Biochemist: The target is the cleavage/polyadenylation specificity factor A subunit N-terminal domain-containing protein of Schistocephalus solidus.

Target sequence: MPFRQGFIALCEESLKSFDHQGSFVSDITLSGIVHPSILTHLAVVVTDTWYVLVANRHFDGLSENSSISLHGIDGTHHSSYAMPKGAQVTAMCPSESKFGKVNETEVLTVVGSSDGVIRFLLFDLRTPSKLVRWFSV

Starting nanobody: EVQLQESGGGLVQAGGSLRLSCAASGSISDNDFMGWYRQAPGKQREVVAVIQAWDIKTYVDSVKGRFTISRDNAKNTVYLQMNSLKPEDTAVYYCNVRKDTPDFTEEWGKGTLVTVSS

Here is the predicted structure of the unmutated complex.
């Protein structure tokens, strides 16, 4: 994912940052996510600051599950949403700033999943994530 | 309809520990949010900790490393272990259940007072 002075790449269980010339800069360690897990989706979201939305896949001993988490650019955990048991994230599309904001502390994303439901999720820095709307496909 | 019953509040010295419990009755799915909020005198109610499926937990920054939320699905009960308590943690603590639905249905406990003396 491109990022102002470089980009962030999704590498199995971690994120890596690179400069605009493609040289490795650092690992980004995500706190507060389920381990072990495989990171499956990444989006950089810009509001009044920079955030990373990450979807993961993990096995709980019975099924493959997914969750989505909001982090600061340094990997600090802010909020998460667990998909229903056995459902996996298949697409993640956060709102862009040009669509307007809900407010300065909230991030809206549209999520597709293997259960055939499209979810609109609102992530907040200070409160649990919120399912705003859903419909079956 | 979900009903919530809290226990474990009380008076404790700074640096001490308390464990709050919240037993829920009624239908709660794994994806519903269960959690703890608090309201100090003259302040607005704030989130303390929330738990969802697979032990996905969210904490307010001021309690990270000191408080732990946990859930016993067999007992339909959520706990808040509060360690290294500070006078600033003094508040009424409320249990909350929020359904994972767009209508944003919530149920609240009556609250339990936690007082931390210096």

Structural biologist: All structures and outcomes here are computed predictions, untested by experiment.

Biochemist: Numbering the nanobody sequentially, how does p.Phe33Leu + p.Ala53Asp fare against the starting design?

Structural biologist: Worse, in the prediction. Originally, Phe33 in CDR1 rests against target Tyr81 and Pro128, while Ala53 in CDR2 grazes target Ala82. The mutant has no reliable docking arrangement, and neither change can be blamed individually.

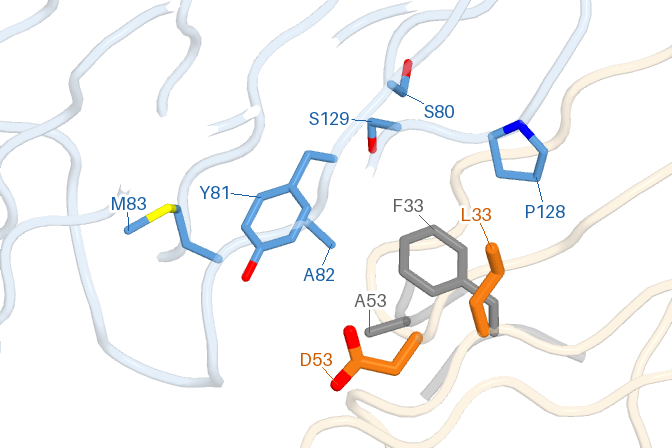
p.Phe33Leu + p.Ala53Asp overlaid on the earlier pose near target Tyr81, Ala82 and Pro128, with old side chains gray, new ones orange and target residues blue. In every panel, a dashed line is a polar contact in that particular model; the text counts only contacts that most of the models share.

Biochemist: Is binding preserved with p.Ala53Asp + p.Ile56Tyr?

Structural biologist: No, it's predicted to fall. Ile56 in CDR2 lies against target Val34 and Ala82, but the mutant's placement is uncertain. Asp53 is common to both mutants, making its charge a suspect, though an unproven one.

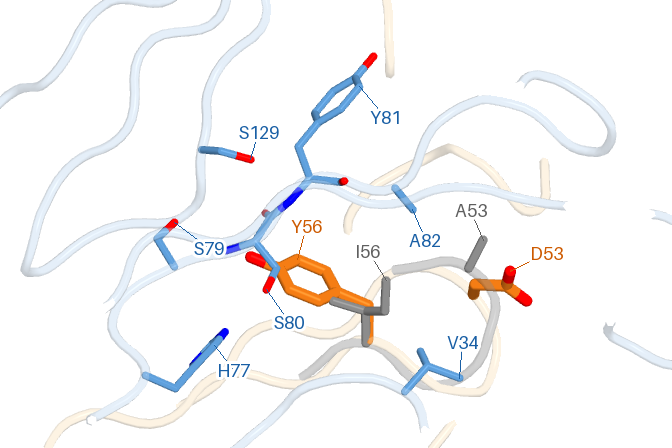
p.Ala53Asp + p.Ile56Tyr overlaid on the earlier pose near target Val34 and Ala82.

Biochemist: Does p.Asn31Lys leave binding better or worse?

Structural biologist: Worse, as modelled, with no dependable pose. Asn31 in CDR1 hydrogen-bonds to the target backbone at Ala82 and Met83, which a long, charged lysine may be unable to mimic.

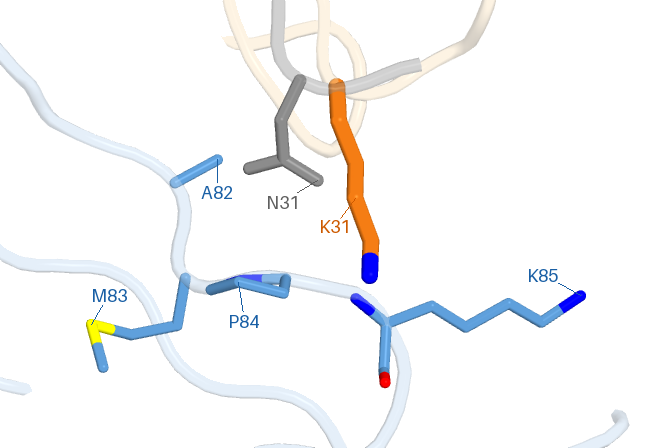
p.Asn31Lys overlaid on the earlier pose near target Ala82 and Met83.

Biochemist: Any benefit from p.Ile56Phe + p.Thr101Gly?

Structural biologist: Yes, a predicted benefit, so this becomes the current lead. Phe56 keeps target Val34 and Ala82 and adds Ser67 and Ser80, plausibly because a ring covers more surface. In CDR3, Thr101 brushes target Leu131, whereas Gly101 brushes Trp134. Binder Trp54 loses target Asp60. Either change, or both, could supply the gain.

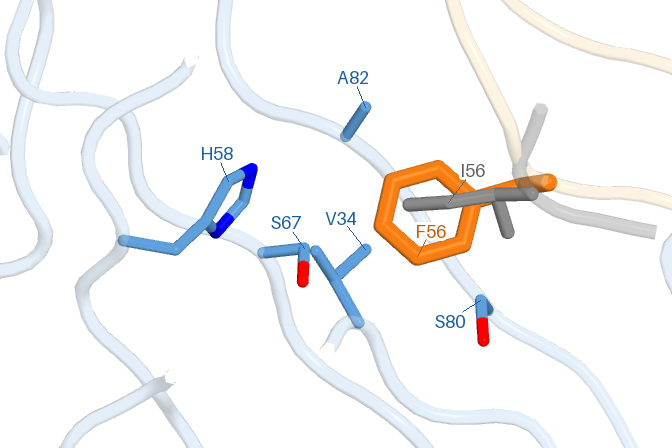
p.Ile56Phe near target Val34, Ser67, Ser80 and Ala82.

Biochemist: Is binding enhanced by p.Arg98Trp?

Structural biologist: No, it's predicted to diminish. Arg98 in CDR3 leans on target Lys130 and hydrogen-bonds to its backbone. Tryptophan yields no trustworthy pose, perhaps because its rigid rings fit poorly there.

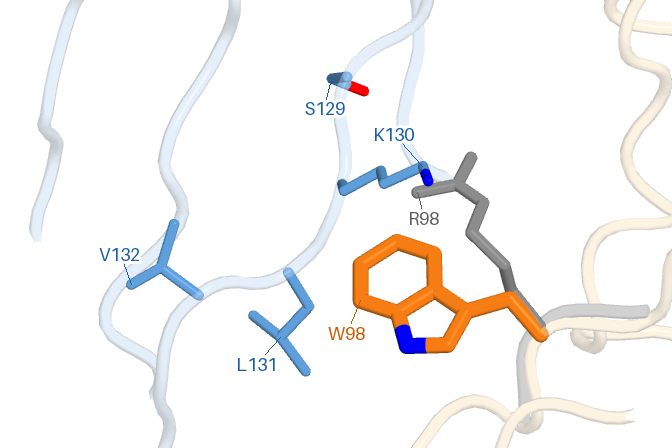
p.Arg98Trp beside target Ser129 to Val132.

Biochemist: How does p.Arg98Lys compare with the current lead?

Structural biologist: Far worse in the model, which cannot place it reliably. Lysine keeps the charge but lacks arginine's branched hydrogen-bonding tip, so positive charge alone apparently isn't what this site needs.

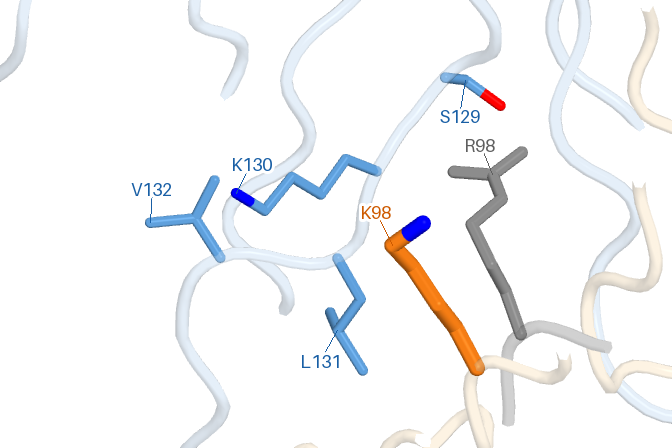
p.Arg98Lys beside target Ser129 to Val132.

Biochemist: Does binding survive p.Phe33Gln?

Structural biologist: Predicted binding is preserved and improved, and Gln33 joins the current lead. The contacts don't explain why. Phe33 sits against target Tyr81, while glutamine finds no lasting partner. Binder Phe56 also loses target Ser67, and binder Asp100 stops packing against Tyr81.

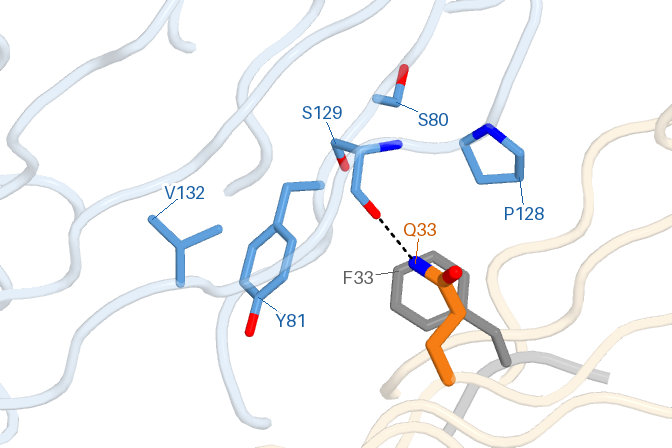
p.Phe33Gln near target Tyr81, Pro128 and Val132.

Biochemist: Tell me whether p.Asn31Lys is better or worse on this background.

Structural biologist: Far worse, by prediction. Asn31 now nestles against target Pro84, and lysine again leaves the docking unresolved. Its positive charge may be unwelcome near target Lys85.

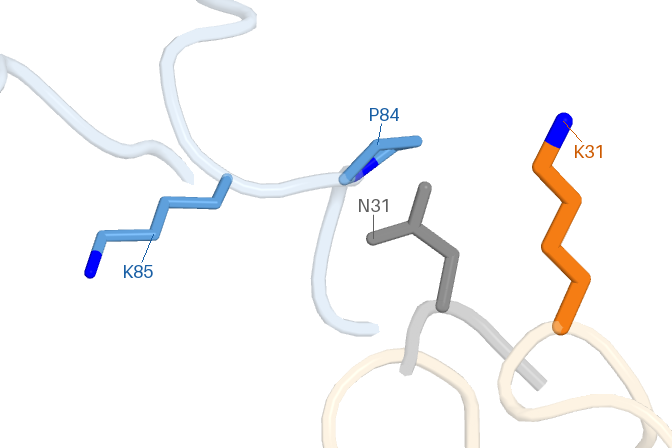
p.Asn31Lys beside target Pro84 and Lys85.

Biochemist: Any gain from p.Trp54Tyr?

Structural biologist: None; it's a large predicted liability. Trp54 in CDR2 touches target Val34, His58, Asn65, Ser67, Ala82 and Lys85, and hydrogen-bonds to the Met83 backbone. Tyrosine gives no credible pose. Its smaller ring probably cannot reproduce both the broad packing and the bond from the indole NH.

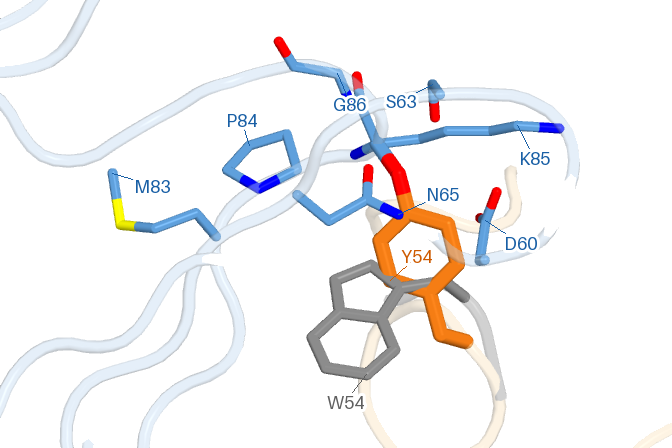
p.Trp54Tyr near target Asn65, Met83 and Lys85.

Biochemist: Does p.Gly101Lys enhance binding?

Structural biologist: No, computed binding diminishes. Glycine only skims target Trp134, whereas lysine forms a salt bridge with target Asp115. However, binder Arg98 ends up near target Arg133, and that repulsion may outweigh the new attraction.

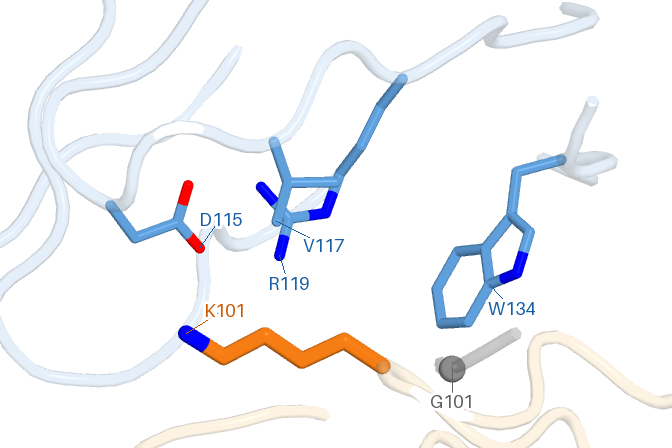
p.Gly101Lys near target Asp115 and Trp134.

Biochemist: How does p.Gln52Lys fare?

Structural biologist: Far worse in the prediction, with no settled pose. Gln52 in CDR2 lies along target Tyr81 and Ala82, hydrogen-bonding to the backbone of Ser80 and Ala82. An amide can both donate and accept hydrogen bonds, while lysine only donates, which probably suits this strand less.

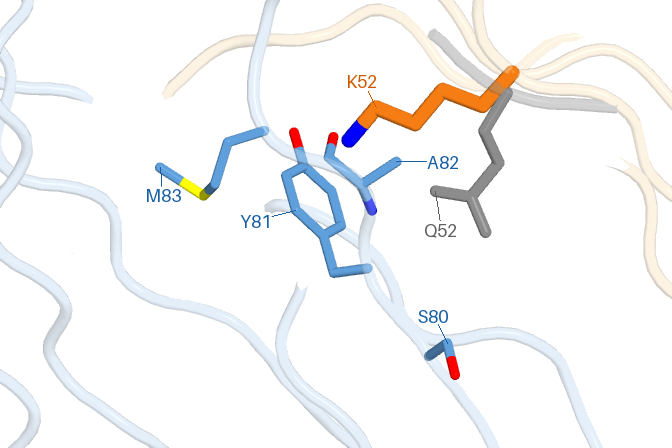
p.Gln52Lys overlaid on the earlier pose beside target Ser80 to Met83.

Biochemist: Is binding preserved with p.Arg98Leu?

Structural biologist: Preserved and greatly improved, the model says, so this becomes the current lead. Arg98 contacts target Lys130 and hydrogen-bonds to the Ser129 backbone; Leu98 instead packs against Leu131 and Arg133. The pose shifts, bringing binder Gln33 and Val50 onto Leu131 and letting Gln33 hydrogen-bond to the target's Val132 backbone, although Trp54 loses target Val34.

Leucine plausibly suits this hydrophobic spot between positive residues because it is uncharged, unlike lysine, and more compact than tryptophan. Those two were assessed before Gln33 arrived, however.

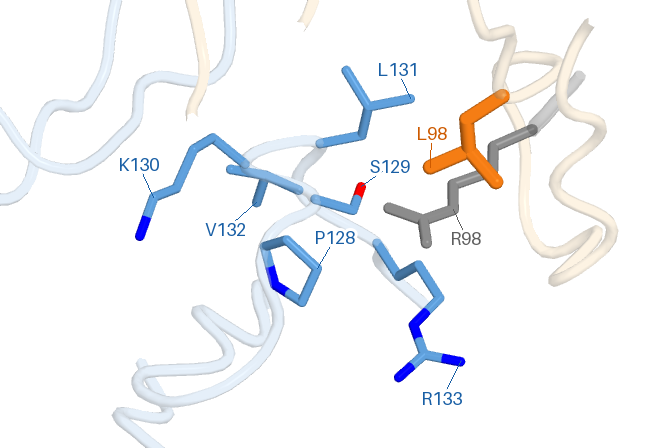
p.Arg98Leu near target Lys130, Leu131 and Arg133.

Biochemist: Better or worse with p.Asp55Ile?

Structural biologist: Far worse, as computed. The backbone of Asp55 in CDR2 hydrogen-bonds to target His35, while Ile55 makes no persistent contact. The binder shifts, gaining contacts with target Ala82, Pro128 and Val132 but losing the Gln33 hydrogen bond, Val50's packing on Leu131 and binder Tyr37's on Pro128. Beta-branched isoleucine may disfavor the loop shape that aspartate allows.

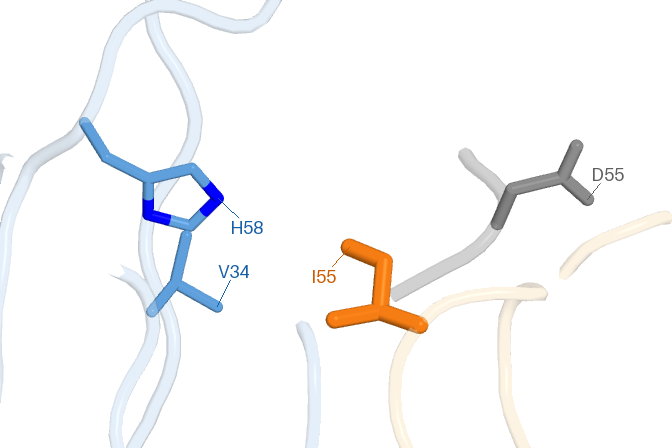
p.Asp55Ile near target Val34 and His58.

Biochemist: Any benefit from p.Ala53Asn + p.Trp54Tyr?

Structural biologist: None; the predicted loss is large, and the docking is uncertain. In the current lead, Ala53 lightly touches target Ala82, Met83 and Pro84, next to Trp54's broad packing and hydrogen bond. Tyr54 alone was damaging earlier, so this says little about Asn53.

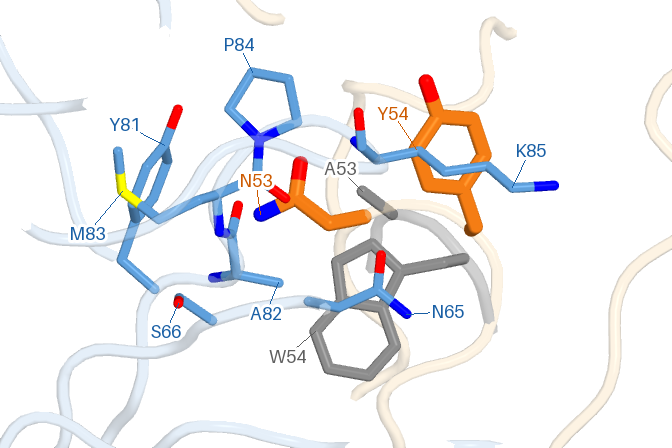
p.Ala53Asn + p.Trp54Tyr overlaid on the earlier pose near target Asn65 and Ala82 to Lys85.

Biochemist: Is binding enhanced by p.Ala53Arg + p.Thr58Val?

Structural biologist: No, it's expected to drop sharply, with no convincing pose. Arginine may crowd the stretch that Ala53 just reaches. Thr58 in CDR2 rests on target Gly32, Ile33 and His77, and valine keeps its shape but removes its hydroxyl. The two effects can't be separated.

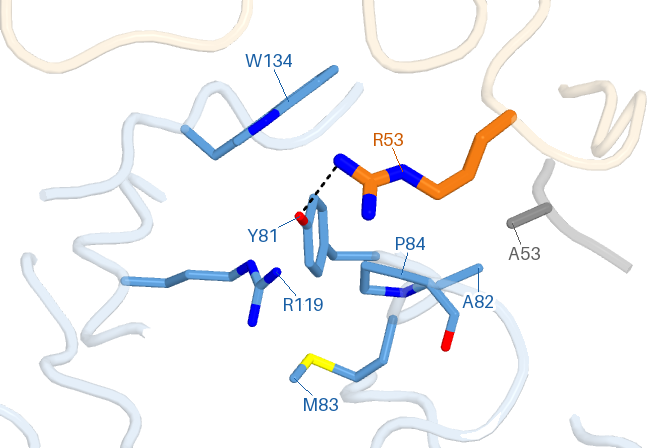
p.Ala53Arg near target Ala82, Met83 and Pro84.

Biochemist: How does p.Phe104Gln fare against the current lead?

Structural biologist: Worse, by prediction. Phe104 in CDR3 packs against target Arg133 and Phe135, whereas glutamine merely grazes Val132 and Arg133, suggesting that the ring matters. As the pose shifts, binder Phe56 trades target Ile33 for Val34, Trp54 loses target His58, and Asp55 loses its bond to His35.

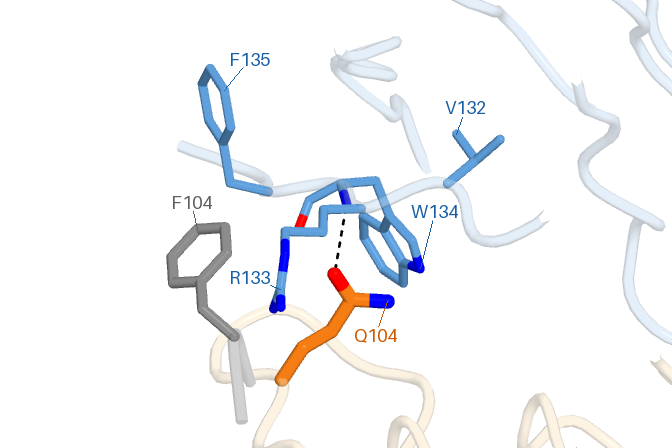
p.Phe104Gln beside target Val132 to Phe135.

Biochemist: Which design is best overall?

Structural biologist: The one carrying p.Phe33Gln + p.Ile56Phe + p.Arg98Leu + p.Thr101Gly. It is predicted to bind far better than the start, with a confidently modelled interface.

Final sequence: EVQLQESGGGLVQAGGSLRLSCAASGSISDNDQMGWYRQAPGKQREVVAVIQAWDFKTYVDSVKGRFTISRDNAKNTVYLQMNSLKPEDTAVYYCNVLKDGPDFTEEWGKGTLVTVSS

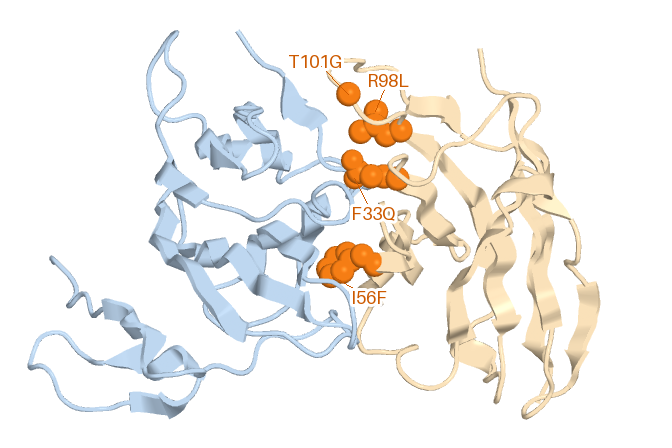
The final complex, with the target pale blue, the binder pale orange and side chains that differ from the start as orange spheres.

Biochemist: So what does this target want from a binder?

Structural biologist: The predictions favor two anchoring regions. In CDR2, Gln52's amide and Trp54's indole hydrogen-bond to the target backbone between Ser80 and Met83. Phe56 adds aromatic packing, though its benefit is never isolated, and Asp55 supplies a backbone bond to target His35.

In the second region, the target's Pro128 to Phe135 stretch favors a compact hydrophobic residue at binder position 98, a neutral amide at 33 and an aromatic ring at 104. Binder Val50 helps cover Leu131, Asp100 hydrogen-bonds to target Tyr81 and Trp134, and framework residues Tyr37, Arg45, Val47 and Trp108 meet Pro128 to Lys130.

The predictions disfavor lysine at binder positions 31, 52, 98 and 101, tryptophan at 98, tyrosine at 54 and isoleucine at 55. Alanine remains the cautious choice at 53, since every mutant enlarging it fares worse, though always alongside another change.